Editing a nanobody against Nostoc linckia adenylate kinase

The target is adenylate kinase from Nostoc linckia, possibly a single domain of it: MRIILLSDSNSIKNVQGKKLAEFYTTSYYDWQFLDDPAVVEAAKDILLKPSWIIDSFPRNLSQCRMITEFDFAIYLKLNQESGKLKEVLQYFQQQNRLTTLNASIETETLFGEILDAILPF

The starting binder is this nanobody, numbered sequentially and not by an antibody scheme: QVQLQESGGGLVQAGGSLRLSCAASGTTFSSLRFGWYRQAPGKERELVAGIKLNGNTKYADSVKSRFTISRDNAKNTVYLQMNSLKPEDTAVYYCAAIDVYDLEKEYWGQGTQVTVSS

A model of the two together, with the target as the first chain:
Amino acid sequence: MRIILLSDSNSIKNVQGKKLAEFYTTSYYDWQFLDDPAVVEAAKDILLKPSWIIDSFPRNLSQCRMITEFDFAIYLKLNQESGKLKEVLQYFQQQNRLTTLNASIETETLFGEILDAILPF
Amino acid sequence: QVQLQESGGGLVQAGGSLRLSCAASGTTFSSLRFGWYRQAPGKERELVAGIKLNGNTKYADSVKSRFTISRDNAKNTVYLQMNSLKPEDTAVYYCAAIDVYDLEKEYWGQGTQVTVSS
């Protein structure tokens, strides 16, 4: 299970990323404190693993292209968007591989909606 | 464990309407994704309509615009509103649920007969 978490809120990603990692018995990688060279180095080995949940990567198109295999790109959308994720969101949306969820809801309800989004219809 | 009980089936003239209900009892309703399935004699069971936890819906092409799935979390009930019924809608209709927290937990009702006369 390879999941990319995208959101303008670091706290929402952190809470949901930890819950997902526990549920799927996998690792959550929060790279919010790494600069671009450091996050690229950290990601190289992790992206090759069969299972991961990543946060704060990708941040730009060059980094998007590093991700050759993933299962879900999930955008936890807030009412006020910064625009910082615009290129990354477009990259996944153009491939019809972006799942967008309303993140302005209660934590447990959002977690259930994330799990439901991973299930095929 | 979850138990599903369908109701609202019966005999109806073509062009008529029926509303199916699926009452869920047992565990937490809010963690269940629901679907209505149907099986006509000699055919495979097919998904008619599905509803996710967030309210997103999916419909089979053959029932699109005529059928509406909805859920009422306060009443632990899922509905299938069936309008403009046709003889080819004649089938046993099943309510089914999947627990999003445990994919191995799949629940089925016993089915309700819908018969549409010409």
């Amino acid at each position: 299970m390879r999941i990319i978490l995208l959101s303008d809120s670091n706290s929402i990603k952190n809470v949901q990323g930890k819950k997902l990692a526990e549920f799927y018995t996998t690792s959550y990688y929060d790279w919010q404190f790494l600069d671009d060279p450091a996050v690229v180095e950290a990601a190289k080995d992790i992206l090759l693993k069969p299972s991961w949940i990543i946060d704060s990567f990708p941040r730009n198109l060059s980094q998007c292209r590093m991700i050759t295999e993933f299962d879900f790109a999930i955008y936890l959308k807030l009412n006020q968007e910064s625009g910082k994720l615009k290129e990354v969101l477009q990259y996944f949306q153009q491939q019809n591989r972006l799942t967008t969820l309303n993140a302005s809801i209660e934590t447990e309800t959002l977690f259930g909606e994330i799990l439901d989004a991973i299930l095929p219809f | 464990q979850v138990q599903l009980q369908e109701s609202g089936g019966g005999l109806v003239q073509a062009g008529g309407s029926l509303r199916l209900s699926c009452a869920a009892s047992g565990t937490t309703f809010s963690s269940l994704r629901f679907g209505w399935y149907r099986q006509a004699p000699g055919k495979e069971r097919e998904l008619v309509a599905g509803i996710k936890l967030n309210g997103n819906t999916k419909y089979a092409d053959s029932v699109k615009s005529r059928f509406t799935i909805s859920r009422d979390n306060a009443k632990n009930t899922v509905y299938l509103q069936m309008n403009s019924l046709k003889p080819e809608d004649t089938a046993v209709y099943y309510c089914a649920a999947i627990d999003v927290y445990d994919l191995e937990k799949e629940y089925w009702g016993q089915g309700t007969q819908v018969t549409v006369s010409s």

All structures and outcomes here are computed predictions, not experimental results.

The first trial makes the edit D99N in the binder's CDR3 loop, where Asp99 has no lasting contact with the target. Is the predicted result a gain, a loss or a wash? A wash. Asn99 makes no lasting contact either, so the charge here probably matters little. The starting design remains the parent sequence, on which the next edit is made.

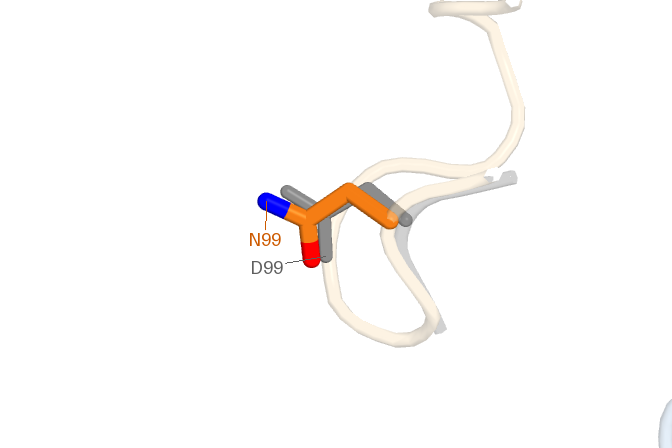
D99N, with the old side chain gray and the new one orange; target residues, blue in close-ups, are too distant to be drawn here. Each close-up shows one of several predicted models, with close polar atoms joined by dashes; a bond that most other predictions lack is treated as absent in the text.

Lys52, in the binder's CDR2, rests against the target's Asp116 and Phe121. What does K52R do to binding? It enhances predicted binding, and the edit joins the parent sequence. Arg52 keeps those contacts, adds a salt bridge to Asp116, and hydrogen bonds to the target backbone at Asp116 and Leu119. The binder's Arg33 also settles against Asp116 and Phe121. Arginine's broad guanidinium group can probably serve the carboxylate and nearby carbonyls together more easily than lysine's amine can.

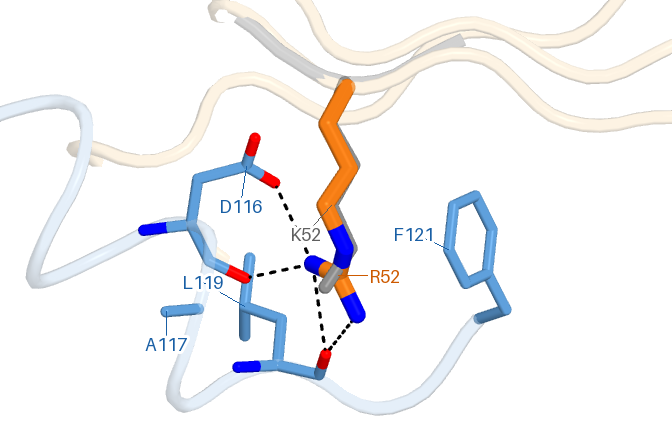
K52R beside the target's Asp116, Ala117, Leu119 and Phe121.

The binder's Val100, in CDR3, sits against the target's Leu115, Asp116 and Leu119. How does the V100F variant compare with the parent sequence in predicted affinity? It falls far short and is dropped. The variant cannot be placed reliably on the target, so there are no new contacts to interpret. A plausible inference is that the space suits a small branched side chain and cannot hold a phenyl ring.

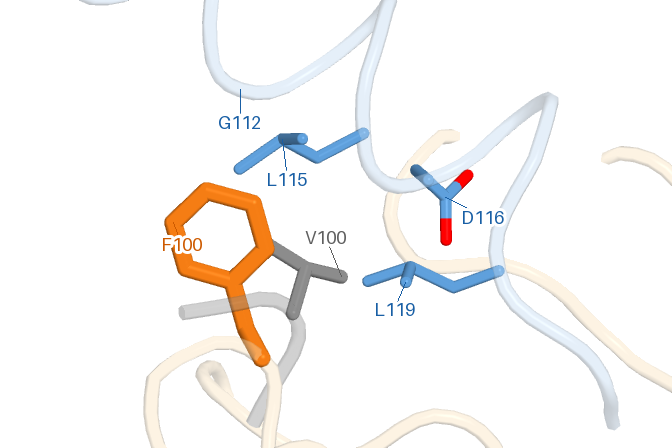
V100F with the target's Gly112, Leu115, Asp116 and Leu119.

In CDR2, the binder's Asn54 touches the target's Glu113. How would you describe the impact of N54R on binding? Negative, according to the prediction, so Asn54 stays. Arg54 still touches Glu113, reaches the target's Leu101 and hydrogen bonds to the backbone of its Thr100. However, the binder's Arg52 loses its salt bridge to Asp116, and its Arg33 no longer lies against Asp116 and Phe121. Accommodating the longer side chain seems to cost more than its new contacts return.

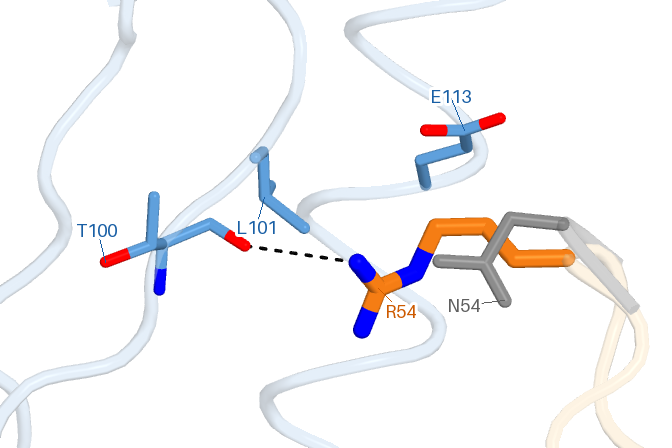
N54R near the target's Thr100, Leu101 and Glu113.

Leu103, in the binder's CDR3, leans on the target's Leu119. Is L103P affinity-enhancing, affinity-reducing or neutral? It is predicted to be affinity-enhancing, and the parent sequence now carries it along with K52R. Pro103 touches the same Leu119, so the contacts do not explain the gain. Proline restricts the backbone and may hold the loop in a useful shape.

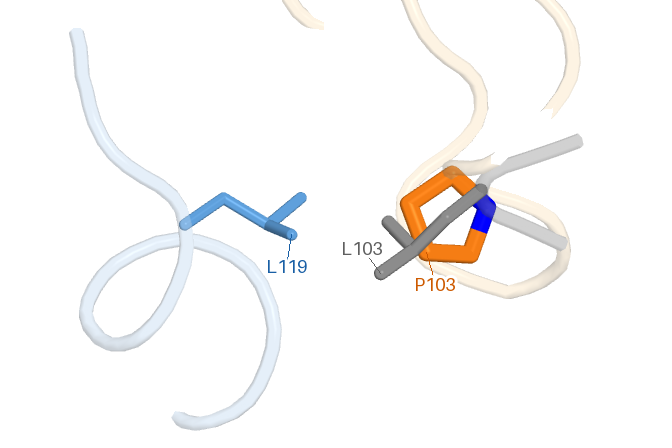
L103P next to the target's Leu119.

The binder's Thr28, in CDR1, has no consistent contact with the target. Does T28I reduce how well the binder holds on? No, the predicted hold is about the same, and the parent sequence is unchanged. Ile28 finds no steady partner either, so its extra hydrophobic surface presumably goes unused.

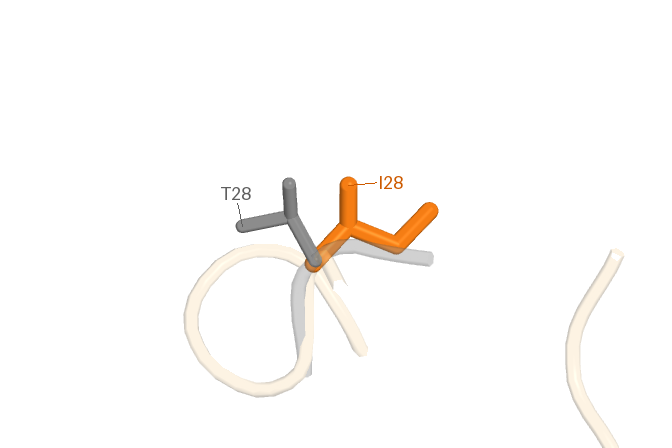
T28I, with no target residue near enough to be drawn.

The binder's Arg52 forms a salt bridge with the target's Asp116, bonds to the backbone of Asp116 and Leu119, and lies against Phe121. Is R52S a gain, a loss or a wash? A large predicted loss, so Arg52 stays. Ser52 only grazes Asp116 and Phe121. The binder's Tyr101 gains a hydrogen bond to the target backbone at Gly112, while the binder's Asn54 loses touch with Glu113. Short and uncharged, serine apparently cannot do the work of a long basic side chain.

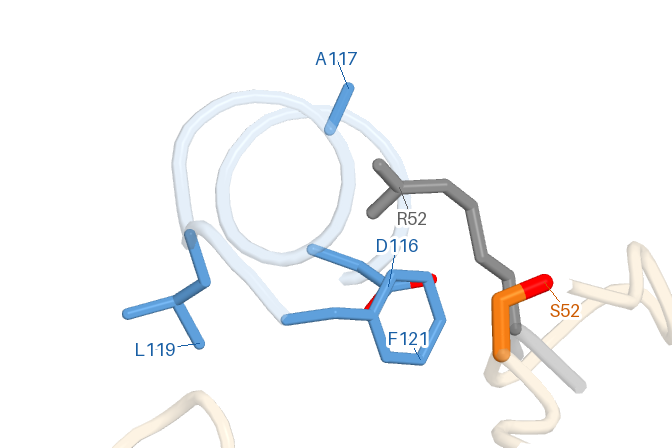
R52S beside the target's Asp116, Ala117, Leu119 and Phe121.

Ile98, in the binder's CDR3, just brushes the target's Leu119. What does I98P do to binding? It impairs predicted binding and is not kept. Pro98 makes fuller contact with Leu119, but the binder's Val100 comes away from Leu115 and Leu119, and its Arg33 loses the hydrogen bond to the Asp116 backbone. Proline here probably bends the loop in a way that displaces more valuable residues.

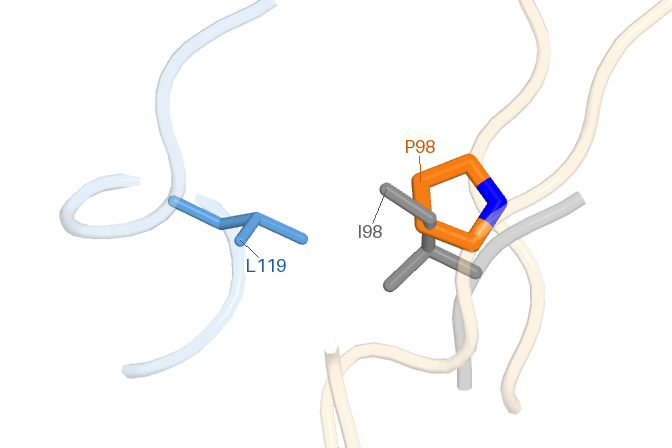
I98P with the target's Leu119.

The binder's Lys58, in CDR2, lies against the target's Phe121. How does the K58Y variant compare with the parent sequence? It matches it closely in predicted affinity, and Lys58 is retained. Tyr58 lies against the same Phe121, which suggests that an aromatic ring and lysine's hydrocarbon stem serve about equally well.

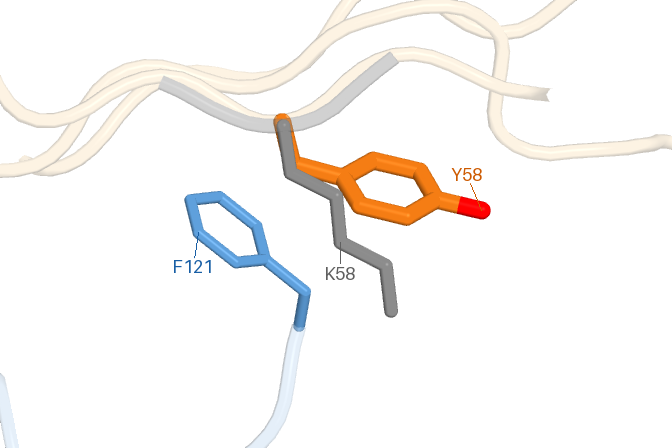
K58Y next to the target's Phe121.

Tyr101, in the binder's CDR3, covers Phe111, Gly112 and Leu115 on a target helix. How would you describe the impact of Y101R? Most likely negligible, by the prediction, so the edit is left out. Arg101 exchanges those contacts for a salt bridge to the target's Glu108 and a hydrogen bond to that residue's backbone. The binder's Lys58 also gains a bond to the backbone of the target's Phe121. The polar gains seem roughly to repay the lost packing.

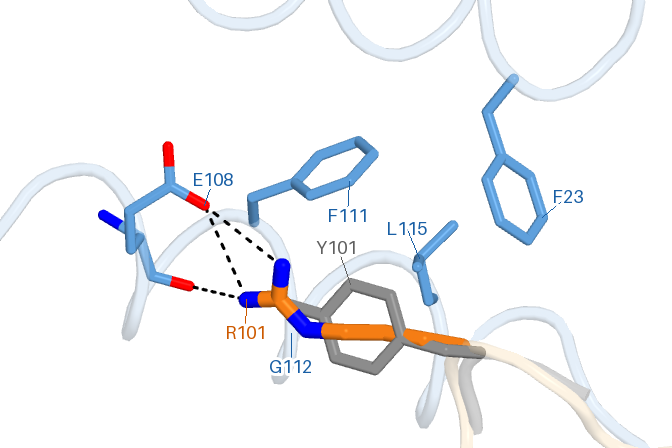
Y101R among the target's Phe23, Glu108, Phe111, Gly112 and Leu115.

The binder's Arg33, in CDR1, hydrogen bonds to the target backbone at Asp116, Leu119 and Pro120, forms a salt bridge with Asp116, and rests on Leu119 and Phe121. Would you class R33A as affinity-enhancing, affinity-reducing or neutral? Strongly affinity-reducing in the prediction, and it is discarded. Ala33 makes only faint contact with Asp116. A methyl group offers neither charge nor hydrogen bond donors, which probably accounts for the drop.

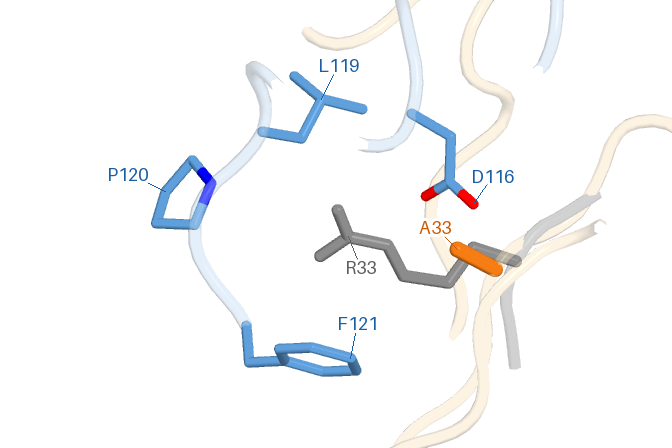
R33A with the target's Asp116, Leu119, Pro120 and Phe121.

In CDR3, the binder's Pro103 touches the target's Leu119. Does P103R loosen the binder's hold? Yes, the predicted hold is reduced, and Pro103 stays. Arg103 keeps the Leu119 contact and hydrogen bonds to the target's Tyr24 and the backbone of its Leu115, but the binder's Arg33 loses its bond to the Asp116 backbone. That loss, perhaps together with a more flexible loop, appears to outweigh the new bonds.

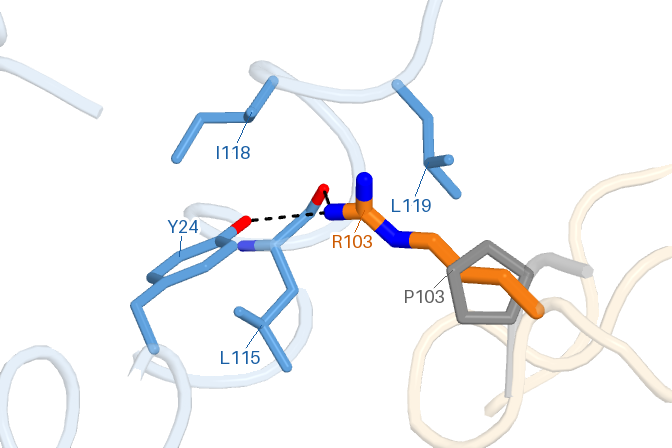
P103R near the target's Tyr24, Leu115, Ile118 and Leu119.

R33Y puts a phenol ring in place of the binder's Arg33, which pairs with the target's Asp116 and bonds to the nearby backbone. Gain, loss or wash? A large predicted loss, leaving the parent sequence as it is. Tyr33 touches the target's Leu119 and bonds to the backbone of Pro120, but does not engage Asp116. The binder's Leu53 and Tyr101 also lose contact with the target's Gly112. A neutral hydroxyl seems to replace only a small part of what arginine supplies.

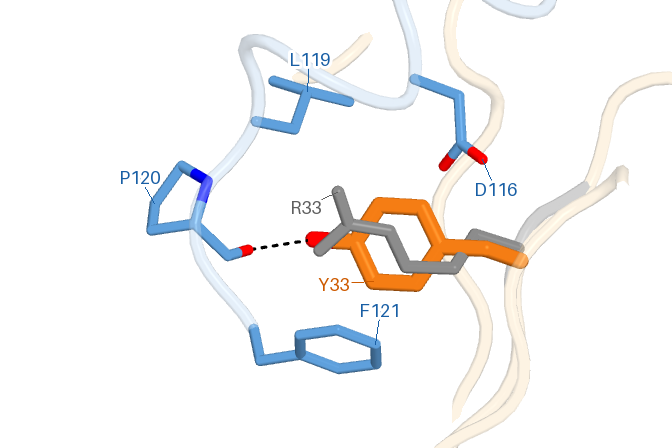
R33Y beside the target's Asp116, Leu119, Pro120 and Phe121.

Leu53, in the binder's CDR2, sits on the target's Gly112 and Asp116, and its own backbone hydrogen bonds to Asp116. What does L53R do to binding? It impairs modelled binding and is set aside. Arg53 keeps these contacts and adds a bond to the Gly112 backbone, while the binder's Pro103 reaches the target's Phe23. Yet the binder's Arg33 loses its bond to the Asp116 backbone, and its Asn54 and Val100 part from the target's Glu113 and Leu115, respectively. The longer side chain may shift how the loops sit.

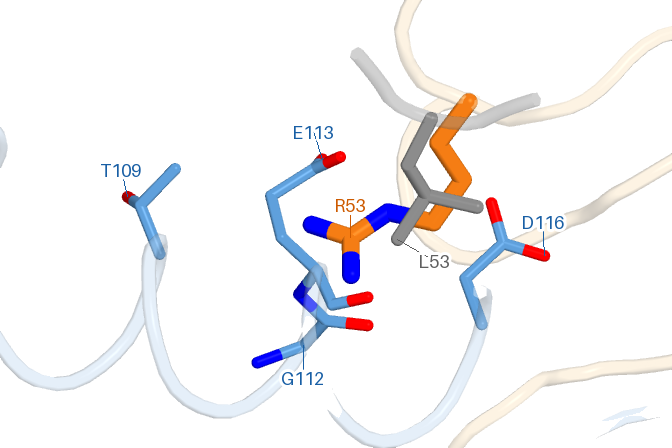
L53R with the target's Thr109, Gly112, Glu113 and Asp116.

R33F places a nonpolar ring where the binder's Arg33 engages the target's Asp116, Leu119, Pro120 and Phe121. How does this variant compare with the parent sequence? It falls far short in predicted affinity, and Arg33 remains. No dependable bound arrangement emerges, so the contacts of Phe33 are unknown. As with alanine and tyrosine, the likely cause is the loss of arginine's charge and hydrogen bonding.

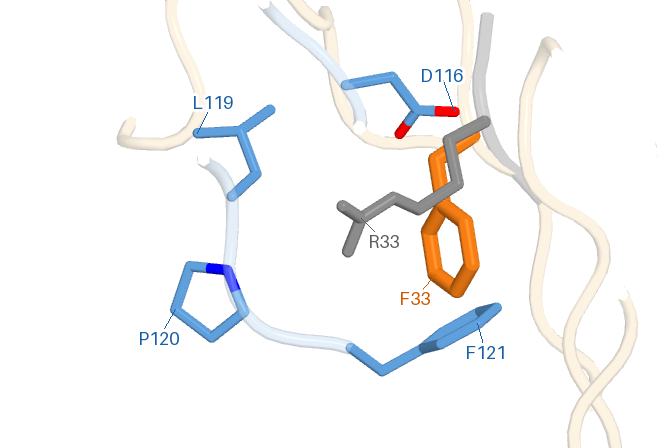
R33F, laid onto the parent sequence's pose, with the target's Asp116, Leu119, Pro120 and Phe121.

N54Y changes the binder's Asn54, the CDR2 residue that meets the target's Glu113. How would you describe its impact on binding? Negative, as computed, so it is not adopted. Tyr54 spreads across the target's Leu101, Glu113, Asp116 and Ala117, and these contacts do not explain the decline. Since arginine also fares worse here, the position may prefer a small side chain.

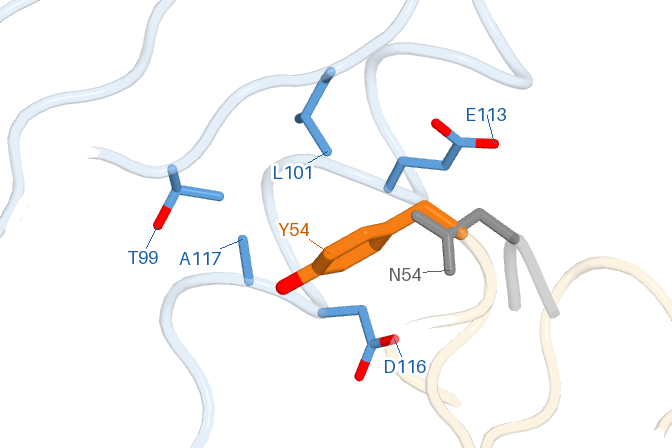
N54Y among the target's Thr99, Leu101, Glu113, Asp116 and Ala117.

The best design carries K52R and L103P. It is predicted to bind far better than the starting nanobody, with moderate confidence in the modelled interface.

Its sequence is: QVQLQESGGGLVQAGGSLRLSCAASGTTFSSLRFGWYRQAPGKERELVAGIRLNGNTKYADSVKSRFTISRDNAKNTVYLQMNSLKPEDTAVYYCAAIDVYDPEKEYWGQGTQVTVSS

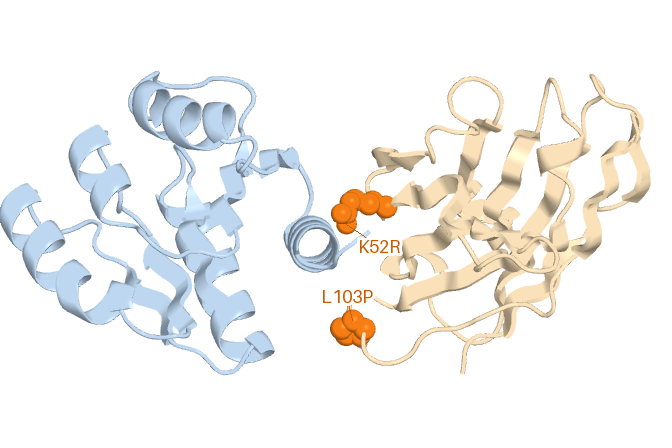
The whole final complex, with the target pale blue, the binder pale orange, and the side chains changed by K52R and L103P as orange spheres.

The predictions favor a binder that grips the target's helical Asp116 and the loop from Leu119 to Phe121. Arginines at binder positions 33 and 52 carry this grip, each combining a salt bridge with hydrogen bonds to the target backbone. Alanine and the aromatic residues tried at 33 do far worse, as does serine at 52, where even lysine trails arginine.

Around that center, the predictions favor modest side chains on the binder: Leu53 and Val100 against the target helix, Asn54 beside the target's Glu113, and Pro103 on its Leu119. There is more freedom at binder position 58, which accepts lysine or tyrosine, and at 101, which accepts tyrosine or arginine. The edits at 28 and 99 make little difference.

The changes to avoid, by these predictions, are a phenyl ring at binder position 100, proline at 98, large side chains at 54, and arginine at 53 or 103. Several of these add contacts of their own while disturbing those of the binder's Arg33 or Arg52, so a new contact seems worth little if it costs part of the network around the target's Asp116.